# A nanobody against 5-hydroxyisourate hydrolase

The target is 5-hydroxyisourate hydrolase from *Halalkalibacterium halodurans*.

Target sequence: MSGKVTTHVLDTSCGKPAAGVVVELWRIVEGGESELLTKAVTNQDGRLDKPLLTENKMARGVYELRFQVGDYFLRNGFVNQAYPFLHVIPVRFGLEDVNEHYHVPLLVAPGGYSTYRGS

Starting nanobody, numbered sequentially along the chain: QLQLVESGGGLVQAGGSLRLSCTASGSYILWGWFRQGPGKEREFVAYIIRIDGNIYYADSVKGRFTISRDNAKNTLYLQMNSLKSEDTAVYYCAALTDESDDLKMVWGKGTRVTVSS

The predicted pose of the binder on its target:
Amino acid sequence: MSGKVTTHVLDTSCGKPAAGVVVELWRIVEGGESELLTKAVTNQDGRLDKPLLTENKMARGVYELRFQVGDYFLRNGFVNQAYPFLHVIPVRFGLEDVNEHYHVPLLVAPGGYSTYRGS
Amino acid sequence: QLQLVESGGGLVQAGGSLRLSCTASGSYILWGWFRQGPGKEREFVAYIIRIDGNIYYADSVKGRFTISRDNAKNTLYLQMNSLKSEDTAVYYCAALTDESDDLKMVWGKGTRVTVSS
Repeated sequence: MSGKVTTHVLDTSCGKPAAGVVVELWRIVEGGESELLTKAVTNQDGRLDKPLLTENKMARGVYELRFQVGDYFLRNGFVNQAYPFLHVIPVRFGLEDVNEHYHVPLLVAPGGYSTYRGS
Repeated sequence: QLQLVESGGGLVQAGGSLRLSCTASGSYILWGWFRQGPGKEREFVAYIIRIDGNIYYADSVKGRFTISRDNAKNTLYLQMNSLKSEDTAVYYCAALTDESDDLKMVWGKGTRVTVSS
């Protein structure tokens, strides 16, 4: 297996990388249950130091990224509510080809987000 | 090379209007306007997400500013109406690229908008 799962988080409210965002990767199994596979934190470039999934850990199935953006916005003073509008952003995706790179960036501001499959 | 060329800034009376233009080559994930006022940090004004076409406005400009693009001319516009002194800032055209898993903002030189009372 030569594929990997990666992300990159940009804070679009100021146009800078979002450092310190907790990102979780979950596996979604039959029956709707989920299993935590990997937990990481974005670095100063808004990236993870290691892929969330790589090499022989790549397996076909349904996965979900969970971005803990509420804590990021509170910690950086971008919002002052106890319950920010965006708290955890889930991105559920399918992994079909274990040899492909699945790059799933997140563009996020306090009031909205966008995601897509990257290069 | 990726380049962003802005135009349209200037001096205008409060309540007036200006239209900013930005030309660019290439394909961008996000294309929009940011501004930096005196003594303030840079903040977004409005941007368009290419993939879904969604448009986002800062709360301070909603209902007064309109962003649009002409894909045939590779041009982004910001129509600014009902201008206030608080809108005085350097306005930057900016674009987000995503090449080889690397999100990068490309910034224009900026164009000054001054709103006099």

Every structure and binding outcome here comes from computation, not experiment.

## Contacts with target Tyr116 and Thr12

Problem 1. The starting nanobody is the first template. Its Ile29 rests against target Tyr116, and its Asp52 grazes target Ser114. Is I29V+D52N predicted to mature affinity?

Solution. No, predicted affinity stays about flat, and the template is kept. Val29 only brushes target Leu107 and Tyr116, while Asn52 still grazes Ser114. Binder Ile51 loses Tyr116, and binder Leu103 gains target Leu107.

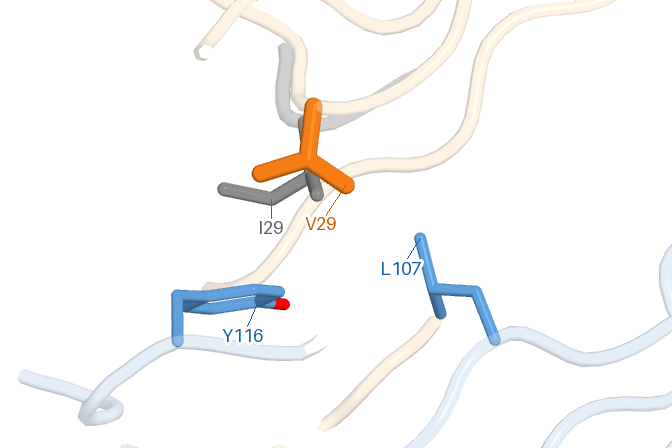
I29V beside target Leu107 and Tyr116, with the old side chain gray, the new one orange and target residues blue. Each close-up shows one of several predicted models, with close polar atoms joined by dashes; the text follows the consensus of the predictions, so the two can differ.

Problem 2. Binder Leu30 lies against target Thr12. Is predicted binding lower or higher after L30S?

Solution. Far lower, so the mutation is dropped. No reliable bound structure emerges. Serine may be too small and polar to replace leucine, either at the interface or in supporting the binder's own loop.

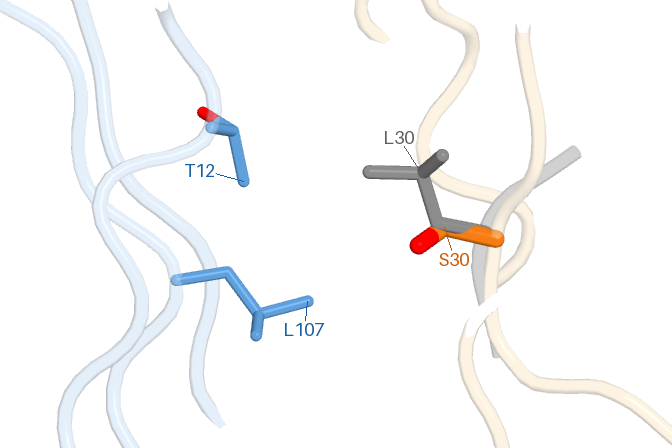
L30S with target Thr12 and Leu107.

Problem 3. This step changes only binder Ile29, which contacts target Tyr116. Give a verdict on I29V: tighter, looser or the same predicted binding?

Solution. About the same, and the template stands. Val29 still meets Tyr116, suggesting that the missing methyl group is dispensable. Binder Tyr56 adds hydrogen bonds to target Ser114 and the Tyr113 backbone, without evident benefit.

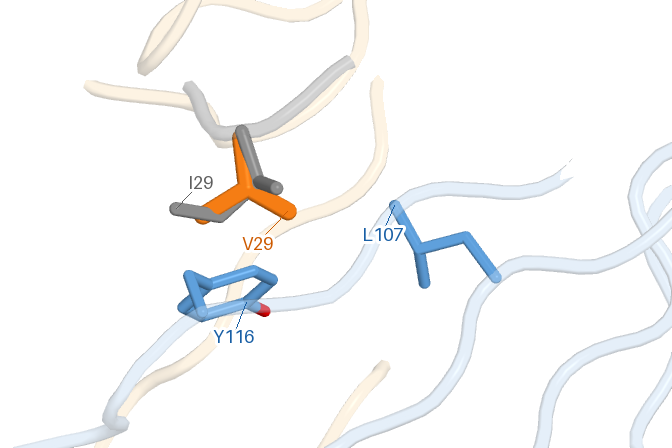
I29V with target Leu107 and Tyr116.

Problem 4. Binder Tyr47 presses against target Thr12 and hydrogen-bonds to it. Is modelled binding preserved, improved or reduced following Y47H?

Solution. Greatly reduced, so tyrosine stays. The variant cannot be placed on the target with confidence. Histidine can also form hydrogen bonds, but perhaps lacks the necessary reach and ring surface.

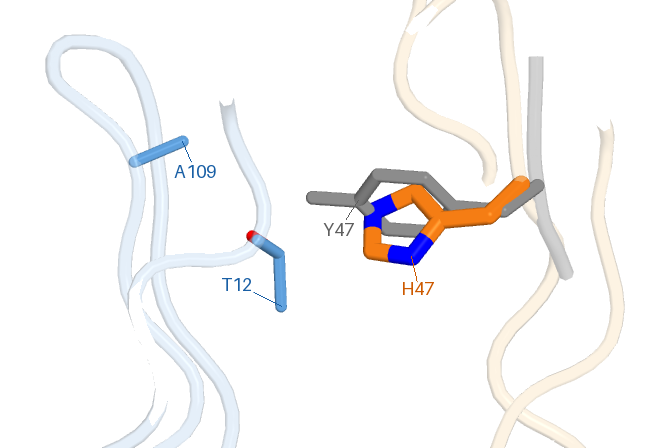
Y47H with target Thr12 and Ala109.

Problem 5. Binder Asp98 hydrogen-bonds to target Tyr116. Would D98I be expected to mature affinity?

Solution. No, it sharply erodes predicted affinity and is discarded. There is no dependable complex to inspect. Isoleucine's side chain cannot accept a hydrogen bond, and its branched, nonpolar bulk may also disturb the binder's CDR3 loop.

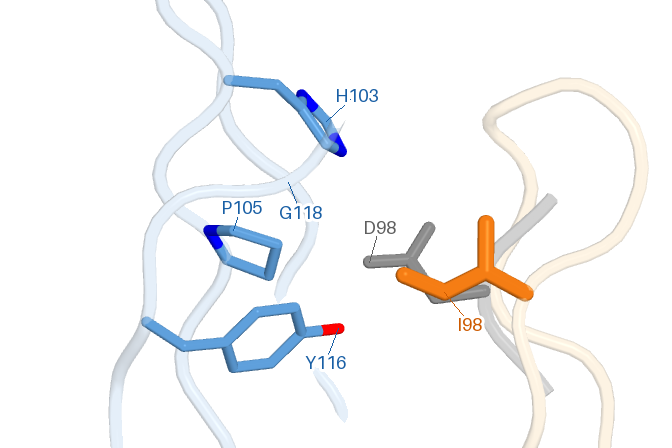
D98I with target His103, Pro105, Tyr116 and Gly118.

## The binder's CDR3 loop and position 49

Problem 6. Binder Asp101 touches target His101 and His103, hydrogen-bonds to the former, and makes a backbone hydrogen bond to target Arg47. Is computed binding lower or higher after D101N?

Solution. Higher, and this becomes the template. Asn101 keeps target Arg47 and His103 but trades target His101 for Ser119, touching it and bonding to its backbone. Binder Leu103 also reaches target Leu107. Ser119 ends the target chain, so a neutral amide may suit the nearby terminal carboxylate better than an acid does.

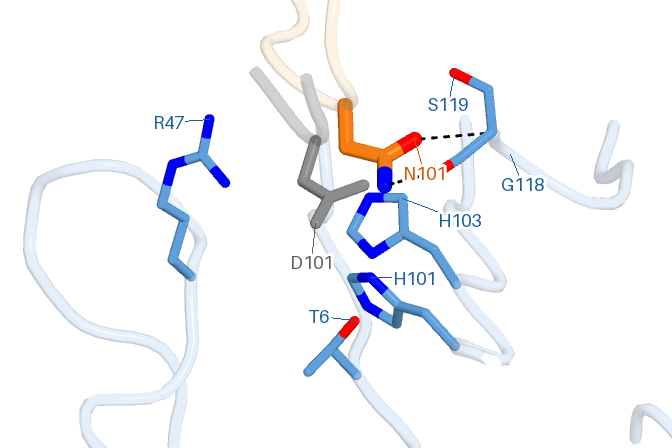
D101N with target Arg47, His101, His103 and Ser119.

Problem 7. Binder Leu103 sits against target His8 and Leu107. What is the predicted verdict on L103E: tighter, looser or the same?

Solution. Slightly tighter in the model, so Glu103 joins the template. It hydrogen-bonds to target His8 and His103, touches target His8 and Pro105, and bonds through its backbone to target Arg47. Binder Arg42 gains a bond to the target Cys14 backbone. Losses may offset much of this polar gain: binder Asp98 leaves target Tyr116, and binder Met105 leaves target Leu10.

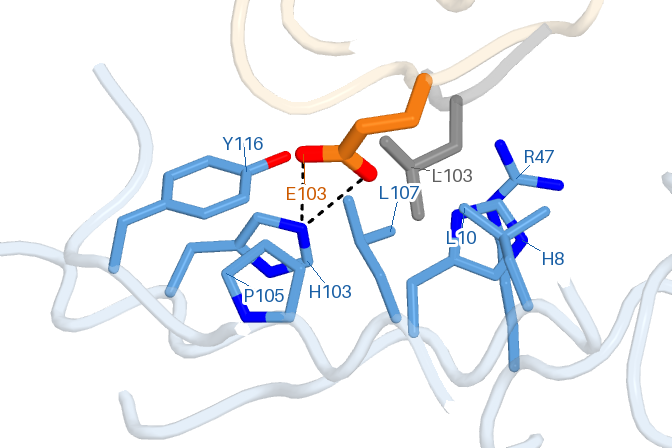
L103E with target His8, Arg47, His103, Pro105 and Leu107.

Problem 8. Binder Ile49 now only skims target Leu107 and Ser114. Is predicted binding preserved, improved or reduced following I49L?

Solution. Preserved, and the template keeps isoleucine. Leu49 makes the same faint contacts, so the branching of the side chain probably matters little here. Binder Leu30 slips off target Thr12 at no net cost, hinting that L30S disrupts more than that contact.

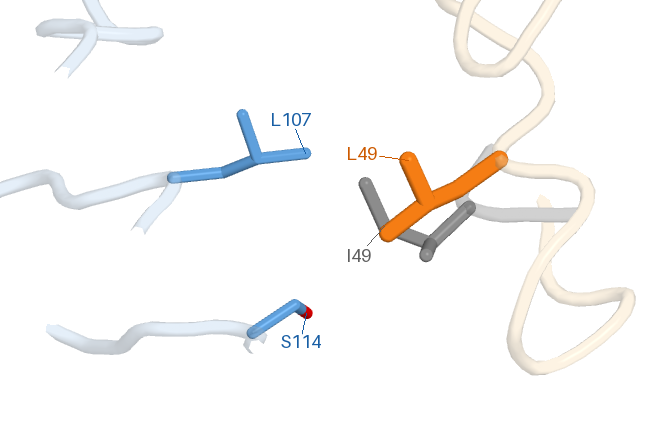
I49L with target Leu107 and Ser114.

Problem 9. Binder Asn101 now touches target His101, His103, Gly118 and Ser119, bonding to the Ser119 backbone. Would N101G count as affinity-maturing in the model?

Solution. No, predicted affinity is essentially level, and Asn101 stays. The glycine backbone bonds to target Arg47 and His103. Binder Asp98 picks up Ser119, while binder Asp102 loses its salt bridge to target Arg47. Since glycine does about as well, the gain from D101N may owe more to removing the charge than to adding the amide.

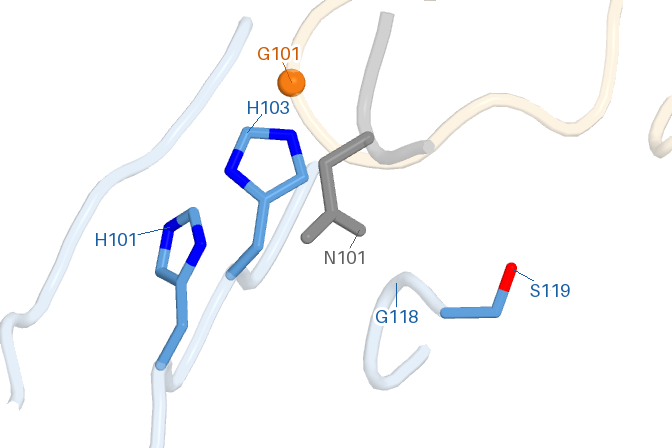
N101G with target His101, His103, Gly118 and Ser119.

Problem 10. Binder Glu103 engages target His8, Arg47, His103 and Pro105, while binder Met105 touches target Gly15. Is predicted binding lower or higher after E103L+M105F?

Solution. Higher, and both mutations enter the template. The restored Leu103 meets target His8, Leu10 and Pro105, and Phe105 spreads over target Leu10, Thr12, Gly15 and Lys16. Binder Asp98 regains its bond to target Tyr116. A broad ring beside a leucine plausibly covers the nonpolar surface around Leu10 well, though this step does not separate their contributions.

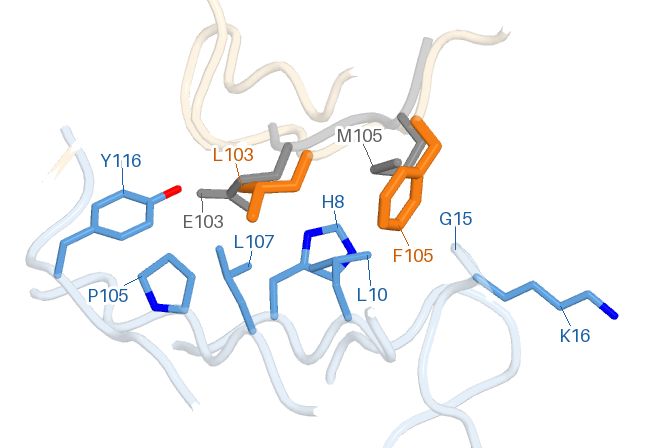
E103L+M105F with target His8, Leu10, Gly15, Lys16 and Pro105.

## Around target Thr12, His8, Tyr116 and Arg47

Problem 11. Binder Tyr47 retains its packing and hydrogen bond with target Thr12. Does Y47L make modelled binding tighter, looser or the same?

Solution. Far looser, and the template is unchanged. The prediction yields no trustworthy binding arrangement. Nonpolar bulk alone seems unable to replace a ring bearing a hydroxyl.

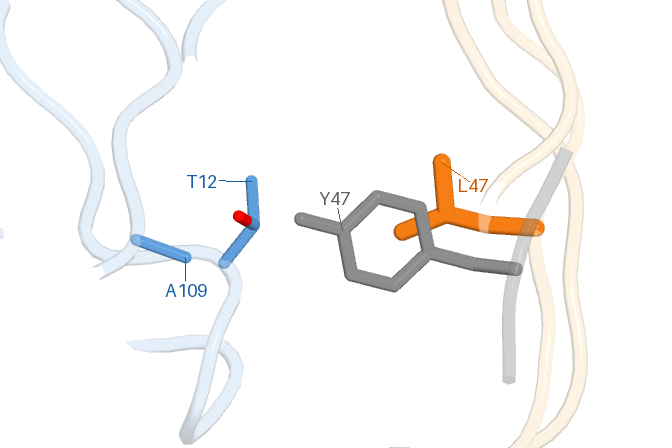
Y47L with target Thr12 and Ala109.

Problem 12. Binder Leu103 nestles against target His8, Leu10 and Pro105. Is computed binding preserved, improved or reduced following L103P?

Solution. Strongly reduced, so leucine remains. Proline keeps His8 and Leu10 but misses target Pro105, and binder Phe105 loses Leu10. A new salt bridge from binder Glu41 to target Lys16 does not compensate. Leucine and glutamate are both tolerated here, so proline's constrained backbone and missing amide hydrogen are likely causes.

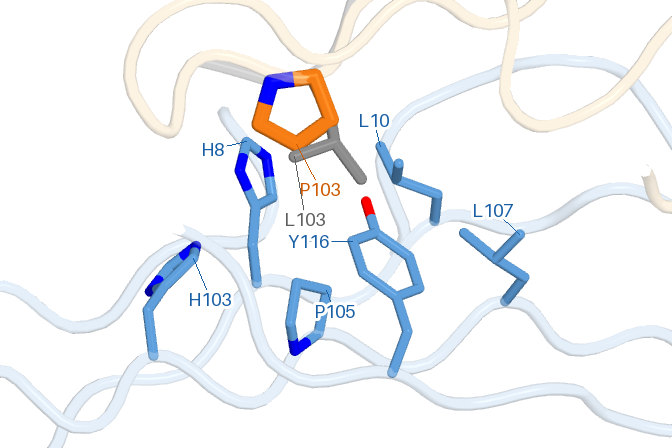
L103P with target His8, Leu10 and Pro105.

Problem 13. Binder Ile51 leans on target Tyr116. Is I51F expected to be an affinity-maturing mutation?

Solution. No, predicted affinity hardly moves, and Ile51 is retained. Phe51 meets the same tyrosine, and binder Tyr56 adds a hydrogen bond to target Ser114. The larger side chain apparently fits without offering an advantage.

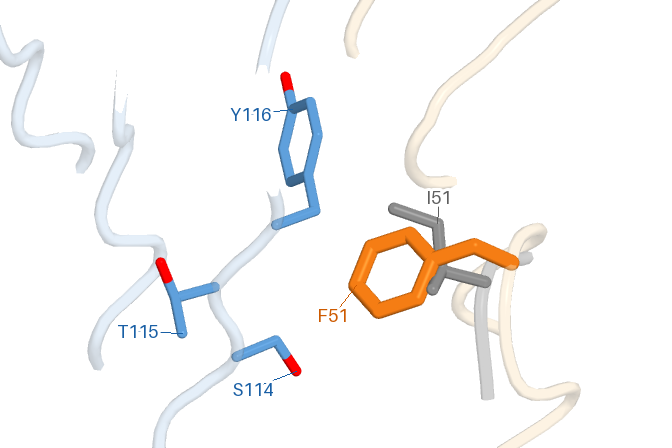
I51F with target Ser114, Thr115 and Tyr116.

Problem 14. Binder Tyr47 lies against target Thr12, sharing a hydrogen bond with it. Is modelled binding lower or higher after Y47T?

Solution. Much lower, and the mutation is set aside. Thr47 makes no consistent target contact. Binder Phe34 reaches Thr12 and binder Asp52 bonds to target Ser114, but these do not repair the loss. Threonine's hydroxyl probably sits on too short a side chain to span the gap.

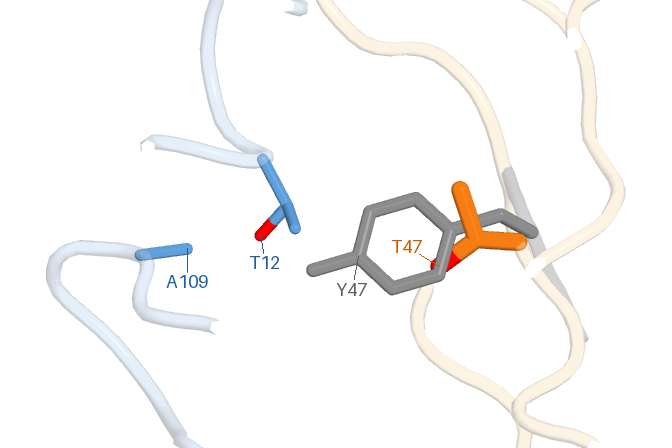
Y47T with target Thr12 and Ala109.

Problem 15. Binder Asp102 forms a salt bridge with target Arg47. Give a verdict on D102Q: tighter, looser or the same predicted binding?

Solution. About the same, so Asp102 stays. Gln102 hydrogen-bonds to that arginine, suggesting that a neutral polar partner can suffice. Elsewhere, binder Leu103 gains a backbone bond to target His8, while binder Ile51 loses target Tyr116 and binder Phe105 loses target Thr12.

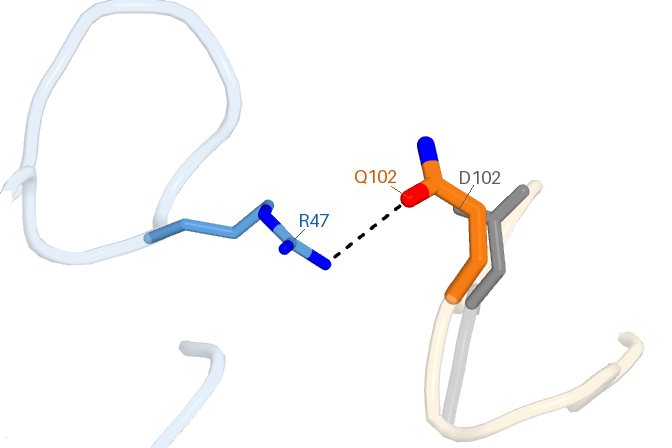
D102Q with target Arg47.

## The whole interface

The best design is the template from step 10. It differs from the start by D101N+M105F and is predicted to bind far better, with a confidently modelled interface.

Final sequence: QLQLVESGGGLVQAGGSLRLSCTASGSYILWGWFRQGPGKEREFVAYIIRIDGNIYYADSVKGRFTISRDNAKNTLYLQMNSLKSEDTAVYYCAALTDESNDLKFVWGKGTRVTVSS

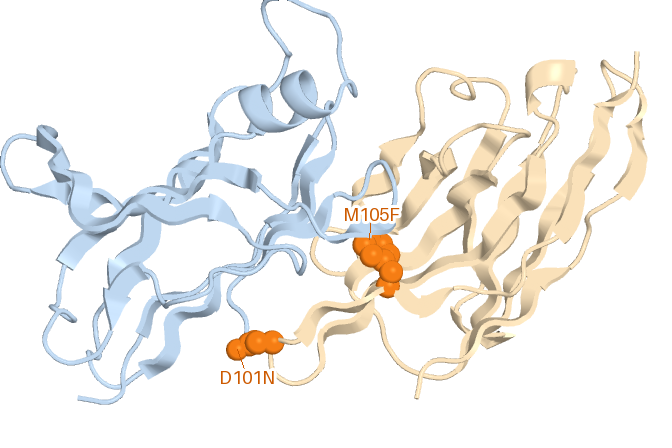
The final complex, with the target pale blue, the binder pale orange and side chains that differ from the start as orange spheres.

Along target residues 12 to 15, the predictions favor keeping binder Tyr47 and Leu30. Binder Phe34 and Phe44 also line this stretch, though neither is varied. Around target Leu10, they favor nonpolar cover from binder Leu103 paired with aromatic Phe105. The polar part of CDR3 fares best with Asp98 facing target Tyr116 and an uncharged residue at binder position 101, near the target's chain end.

There is modelled latitude at binder positions 29, 49 and 51 for the hydrophobic replacements tried, and at 102 for glutamine. The predictions argue against serine at binder position 30, isoleucine at 98, proline at 103, and histidine, leucine or threonine in place of Tyr47.